# Side-chain requirements for a minibinder against a Runella LytTR-type protein

The target is an HTH LytTR-type domain-containing protein from Runella.

Target sequence: MMNTYSFPLSTLGLPNLMIQTSDGKRPVNISEIVFLESARNYTFAYLTDGSRVITSKTIGIFESPFAKHGFIRINKSIIANLSYITESCKNEGYAIRLLNGQWHTCSRRRTSKVKKVIKQLKTL

Starting binder sequence: EKMTKKEFFKEQKQFYKEFKKEKKKLIKKAKEEGKSEEEIEAMKRSLNKAYAYQFRQNLIVFLLSQ

Predicted starting complex, target first:
């Protein structure tokens, strides 16, 4: 089976932030993460390859360190990598679609920042 | 005090220059190691994708800080 490793971003002087999973043997590069989802006392990380990993840390632990890398908490359950937004929709609130095809609603207080980013990304 | 749009794009221009320099070094090293033309082309594509991802990340962080 071919190795699917991405070229390491650290070689370009780019940040390389990894998370250690409770069920995995290797840390996960944050560029592979589409979004984090709260699951009681655990956090799922949904990856670009369609797989999912679990960490024993609660989702709040990731909010501040991941914000430096283009992630934002969009509601109490989801921290999204904004680099992977594919669509947005305005309907009695605001929702974004991510690389894996799933839609997630943004909480009211977080909507204006997310909308601003999406609008600017579309014009660039 | 927030970074201006002008300052941000000036920094991204410098970041692009540094990326080009590093890419050139990595391609040269791969050629010295005897990598095939096909492997070199794949490496270029991968490096360009990594740069594009990082630029998009930088822009998002800038926009969120405004």
């Amino acid at each position: 089976m071919m190795n699917t490793y991405s070229f390491p971003l650290s070689t370009l002087g780019l940040p390389n932030l990894m998370i250690q999973t409770s069920d995995g043997k290797r840390p996960v590069n944050i560029s592979e993460i589409v979004f984090l989802e709260s699951a009681r006392n655990y956090t799922f990380a949904y990856l670009t390859d369609g797989s999912r990993v679990i960490t024993s840390k609660t989702i709040g632990i990731f909010e501040s360190p991941f914000a430096k890398h283009g992630f934002i908490r969009i509601n109490k359950s989801i921290i999204a990598n904004l680099s992977y937004i594919t669509e947005s929709c305005k309907n009695e609130g605001y929702a974004i679609r991510l690389l894996n095809g799933q839609w997630h609603t943004c909480s009211r207080r977080r909507t204006s920042k997310v909308k601003k980013v999406i609008k600017q990304l579309k014009t660039l | 005090e927030k970074m201006t749009k002008k300052e941000f794009f000036k920094e991204q221009k410098q970041f692009y220059k540094e990326f080009k320099k590093e890419k050139k070094k990595l391609i040269k090293k791969a050629k010295e190691e005897g990598k095939s033309e096909e492997e070199i082309e794949a490496m270029k594509r991968s490096l360009n994708k990594a740069y594009a991802y990082q630029f998009r990340q930088n822009l998002i962080v800038f926009l969120l800080s405004q």

All structures and binding outcomes described here are predictions, with no experimental measurement behind them.

## The central contacts and the first helix

The binder mutant Leu26→Phe + Tyr53→Arg shows reduced predicted binding relative to the reference, the best design so far and at present the starting sequence. Leu26, in helix 1, lies against target Phe7 and Thr11. Tyr53, in helix 2, contacts target Ser31, Ser83 and Tyr84 and hydrogen-bonds to Asn81. The mutant cannot be placed reliably on the target, and this pair alone does not show which mutation is responsible.

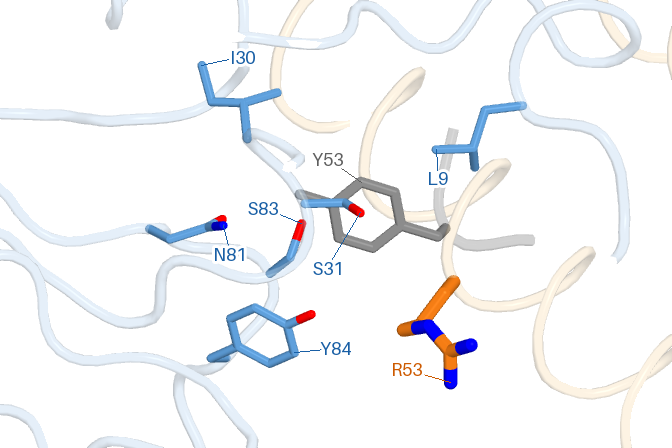
Tyr53→Arg near target Ser31, Asn81, Ser83 and Tyr84, with the old side chain gray, the new one orange and target residues blue. Each close-up shows one of several predicted models, with close polar atoms joined by dashes; a bond that most other predictions lack is treated as absent in the text.

With Glu22→Asp, predicted binding is essentially unchanged. Glu22, in helix 1, reaches target Thr11 and Leu12, whereas the shorter aspartate only grazes Thr11. Binder Met43 gains a contact with target Phe7, which may offset the loss. The reference is retained.

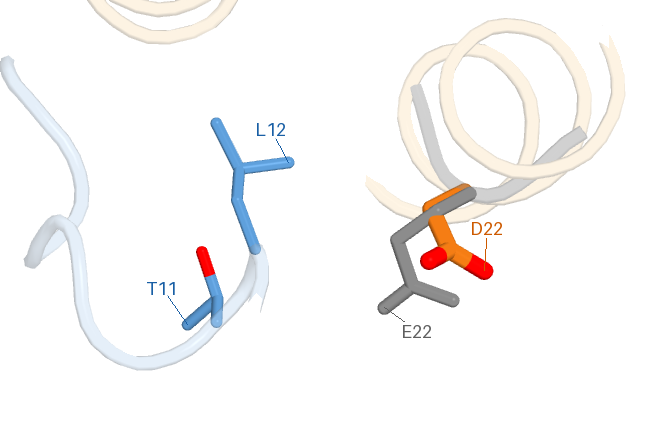
Glu22→Asp beside target Thr11 and Leu12.

Val61→Glu reduces predicted binding. The valine, in helix 2, rests against target His69, and with glutamate there the model finds no dependable arrangement. A carboxylate may be costly where a nonpolar side chain normally covers the target surface.

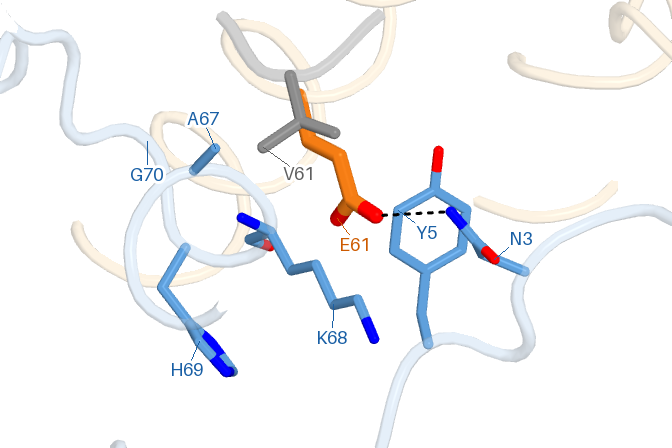
Val61→Glu near target Lys68, His69 and Gly70.

Lys23→Met leaves predicted binding about the same. Neither side chain at this helix 1 position engages the target consistently, so the added hydrophobicity appears to have no partner. Lysine stays.

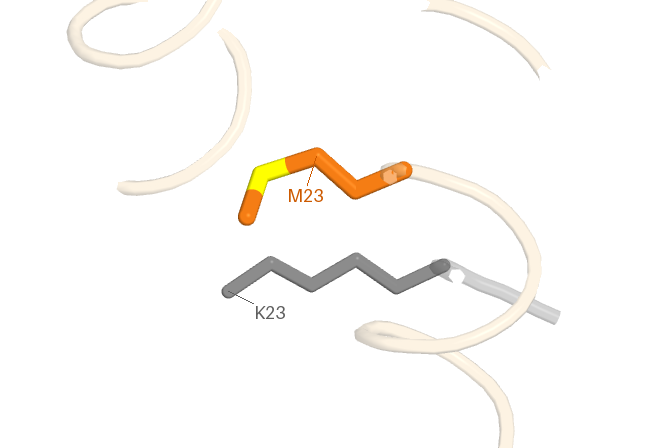
Lys23→Met, with no target residue near enough to be drawn.

For Leu26→Phe + Ser46→Leu, predicted binding is effectively unchanged, and neither mutation is kept. Phe26 only brushes target Phe7 and loses Thr11, while Leu46, in helix 2, gives up the serine's faint contact with Phe7. Because Phe26 is tolerated here, Arg53 becomes the likelier cause of the first mutant's decline.

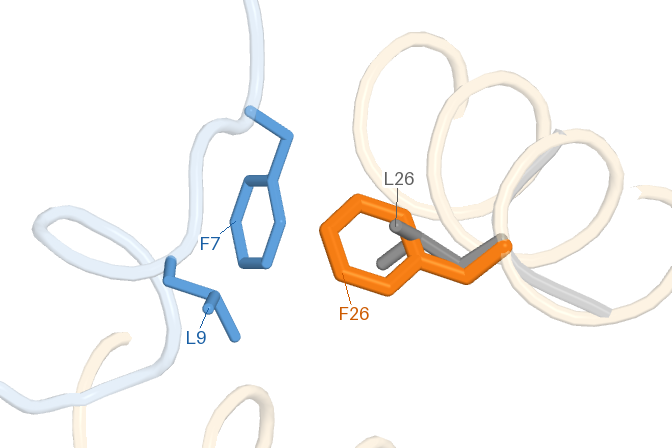
Leu26→Phe near target Phe7 and Leu9, with the old binder superimposed on the new pose.

## Helix 2 between target Asn81 and Leu124

Predicted binding of Arg56→Phe + Leu59→Ala is comparable to that of the reference, which stands. Phe56 preserves the arginine's contacts with target Ser83 and Leu121 but cannot hydrogen-bond to the Ser83 backbone. Ala59 largely withdraws from target Leu121 and Leu124, and binder Leu63 gains Leu124. The hydrogen bond seems dispensable in this combination, although opposing effects could cancel.

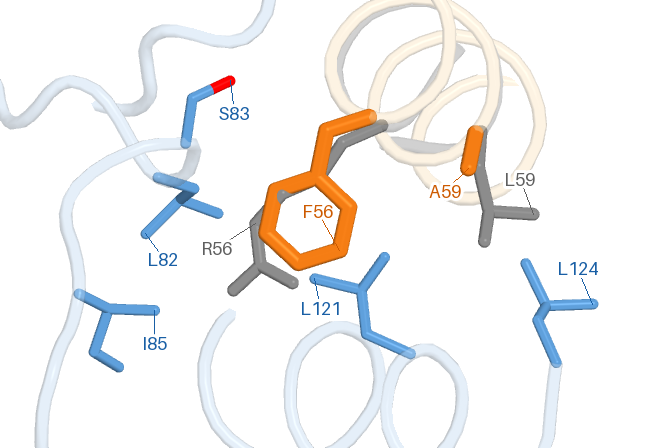
Arg56→Phe + Leu59→Ala beside target Ser83, Leu121 and Leu124.

Tyr53→Asn reduces predicted binding, and the complex is no longer modelled with confidence. Asparagine can form hydrogen bonds, but it lacks the reach and flat surface that let tyrosine meet target Asn81 while lying against Ser31, Ser83 and Tyr84. Together with the Arg53 mutant, this suggests that polarity cannot substitute for the aromatic ring.

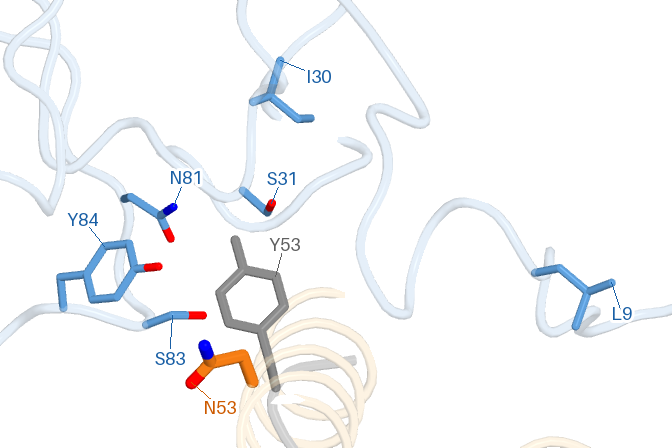
Tyr53→Asn among target Ser31, Asn81, Ser83 and Tyr84.

Leu59→Ala + Leu64→Met improves predicted binding, and this mutant becomes the reference. Ala59 again makes only light contact with target Leu121 and Leu124. Near the end of helix 2, Met64 keeps target Val117 but exchanges Leu82 and Lys113 for Ala67 and Ile72, a nonpolar patch that may suit its flexible, unbranched chain. Binder Leu63 shifts from target Val117 to Leu124, and binder Ala50 gains target Leu9. Neither mutation is tested alone, so the credit belongs to the pair.

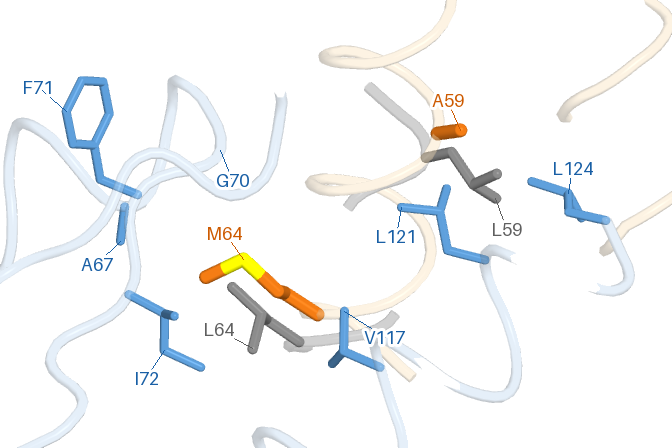
Leu59→Ala + Leu64→Met with target Ala67, Ile72, Val117, Leu121 and Leu124.

With Phe19→His + Val61→Met, predicted binding is reduced. Phe19, in helix 1, touches target Leu12 lightly in the reference, and the more polar histidine has no steady partner. Met61 keeps target His69 and adds Lys68, yet binder Glu22, Ala50 and Gln54 lose target Thr11, Leu9 and Leu14, respectively. The binder appears to loosen from the target's N-terminal segment, and either mutation could be the cause.

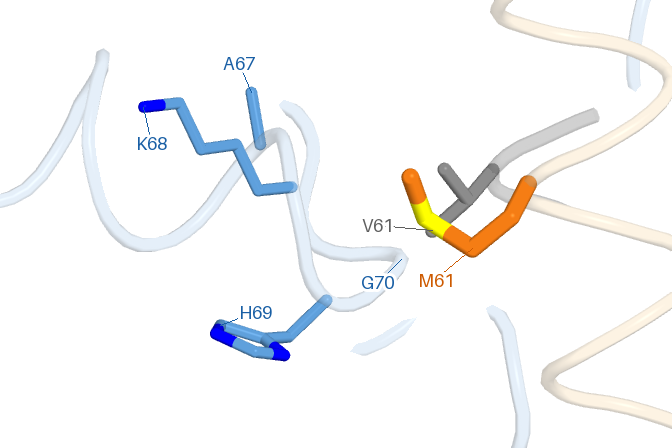
Val61→Met beside target Lys68 and His69.

Ala59→Leu + Leu63→Asn greatly reduces predicted binding. In the reference, Ala59 skims target Leu121 and Leu124, while Leu63 covers both along with Gln120. The mutant has no reliable binding mode. Since the starting design accommodates Leu59, the polar Asn63 facing two leucines is the more plausible cause, though it is not tested separately.

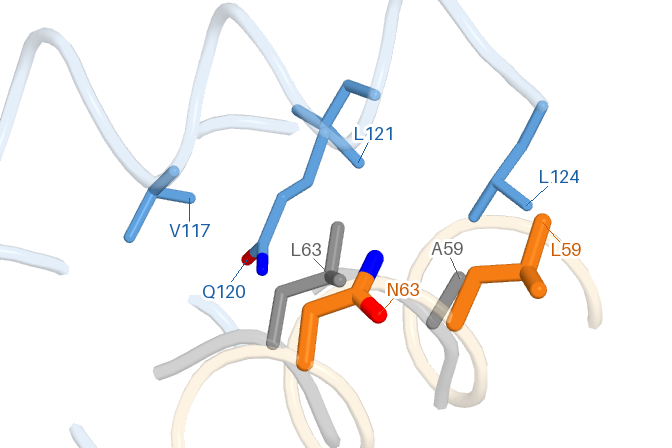
Ala59→Leu + Leu63→Asn near target Gln120, Leu121 and Leu124.

## Helix 2 facing target His69 and the N-terminal segment

Gln57→Ser improves predicted binding and is carried into the reference. Glutamine both leans on target His69 and hydrogen-bonds to its backbone. Serine keeps only the hydrogen bond, and binder Tyr53 loses a contact with target Leu14. The lost contacts do not explain the gain, but a small neutral side chain may supply the same bond with less crowding and less flexibility to give up.

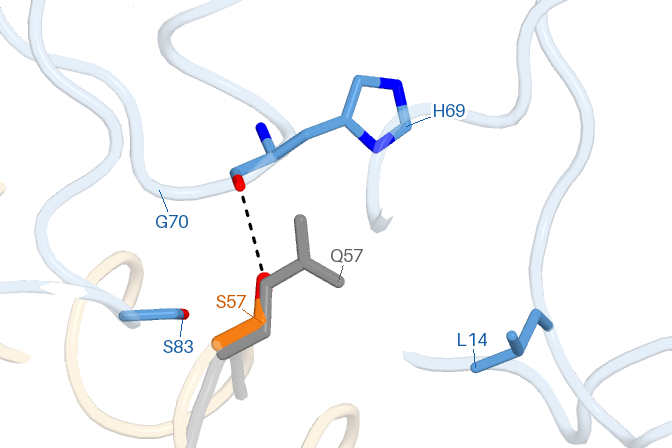
Gln57→Ser near target Leu14, His69, Gly70 and Ser83.

Ser46→Ala leaves predicted binding practically unchanged and is not adopted. Neither residue makes a lasting contact with the target. Alanine generally favors helices more than serine does, but no benefit is evident here.

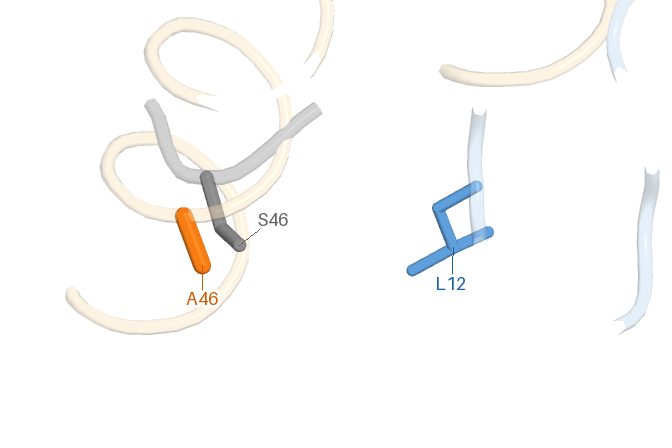
Ser46→Ala with target Leu12.

Predicted binding is improved by Gln54→Ala, which joins the reference. Gln54 contacts target Leu14 in the starting design but has no steady partner by this stage. Alanine restores that contact, binder Tyr53 regains Leu14, and binder Leu26 and Leu47 meet target Phe7. Replacing a long polar chain with a methyl group probably lets this hydrophobic stretch of the target settle against both helices.

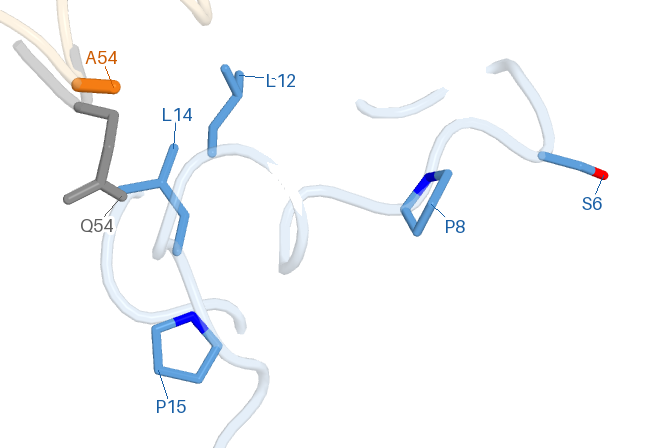
Gln54→Ala near target Pro8, Leu12, Leu14 and Pro15.

Ser57→Asp sharply reduces predicted binding. Serine's hydrogen bond to the backbone of target His69 gives way to a complex that cannot be modelled confidently. Glutamine and serine can both donate a hydrogen bond, whereas ionized aspartate cannot, and its charge may be repelled by a backbone carbonyl. The result echoes Glu61, one helical turn away.

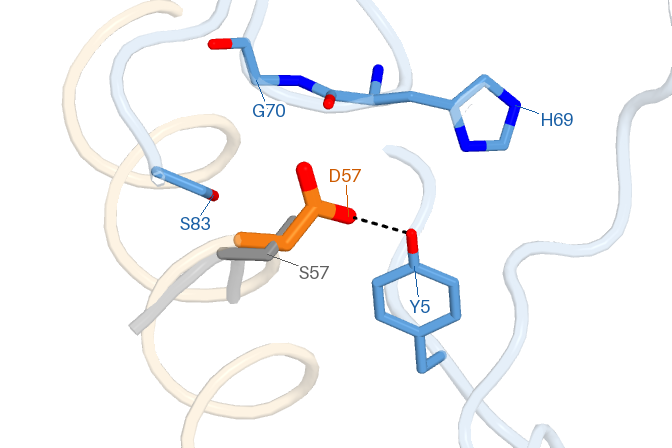
Ser57→Asp beside target His69, Gly70 and Ser83.

## The edges of the interface

Lys49→Gln + Ala50→Met produces no appreciable change in predicted binding, so the reference stands. Gln49 loses the lysine's slight contact with target Met1. Ala50 grazes target Leu9, Leu12 and Leu14, whereas methionine engages Leu9 alone, more firmly. Binder Leu26 and Leu47 gain target Pro8, and Leu47 releases Phe7. The segment seems to rearrange around the larger residue without net benefit.

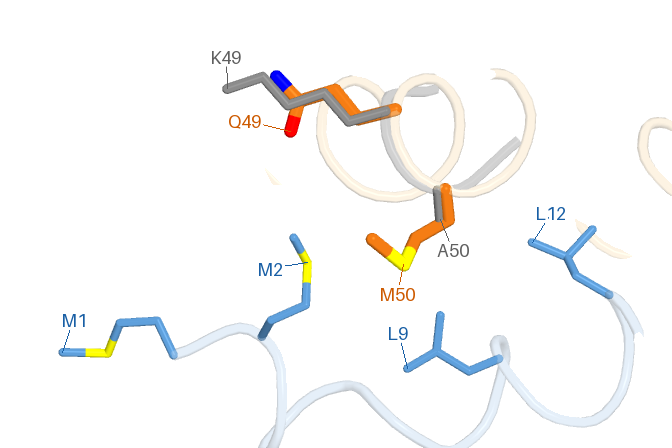
Lys49→Gln + Ala50→Met near target Met1, Met2, Leu9 and Leu12.

With Phe55→Lys, predicted binding is again roughly unchanged, and the mutation is not kept. Neither residue at this helix 2 position holds a contact with the target. Elsewhere, binder Phe8 and Phe62 reach target Leu124, Met64 trades target Val117 for a backbone hydrogen bond to Lys113, and Ser57 loses its bond to His69. These shifts may balance, which suggests that the Ser57 bond is not indispensable.

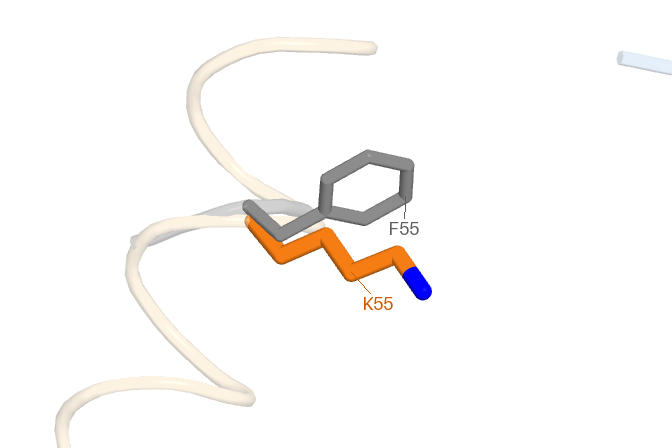
Phe55→Lys, with no target residue within drawing range.

## The interface as a whole

The best design carries Gln54→Ala + Gln57→Ser + Leu59→Ala + Leu64→Met. Its predicted binding is greatly improved over the start, and its interface is modelled with confidence.

Final binder sequence: EKMTKKEFFKEQKQFYKEFKKEKKKLIKKAKEEGKSEEEIEAMKRSLNKAYAYAFRSNAIVFLMSQ

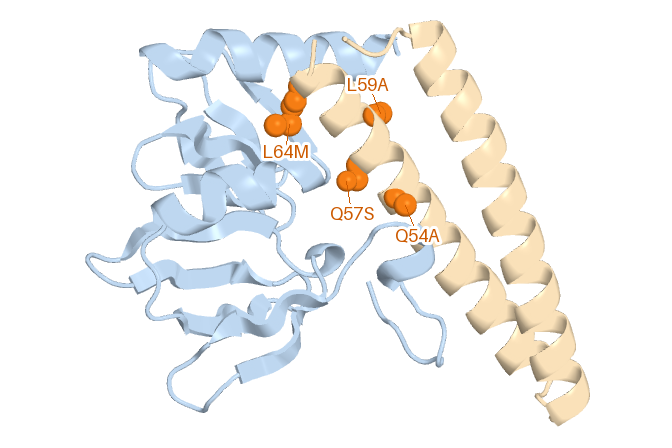
The final complex, with the target pale blue, the binder pale orange and side chains that differ from the start shown as orange spheres.

The predictions favor a binder whose second helix carries most of the interface. Tyrosine is preferred at position 53, where it contacts target Leu14, Ser31, Ser83 and Tyr84 and hydrogen-bonds to Asn81. Small residues suit the next positions along that face: alanine at 54 against target Leu14, and neutral serine at 57 against the His69 backbone. Binder Arg56 bonds to the target Ser83 backbone, although phenylalanine is tolerated there alongside Ala59.

Toward the end of the helix, the models favor nonpolar side chains: Val61 on target His69, Leu63 on Gln120 and Leu121, and Met64, paired with Ala59, on Ala67, Gly70 and Val117. Binder Ile60, never varied, sits against target Gly70, Leu82, Ser83 and Leu121. Binder Phe15, Phe19, Leu26, Met43 and Leu47 add hydrophobic cover for target Tyr5, Phe7 and Leu12, while the substitutions tried at binder positions 22, 23, 46, 49, 50 and 55 make little predicted difference.

The predictions argue against acidic residues at 57 or 61 and against exchanging the ring at 53 for a nonaromatic polar side chain. Less certainly, because the evidence comes from double mutants, they also disfavor a polar residue at 63 and the combination of His19 with Met61.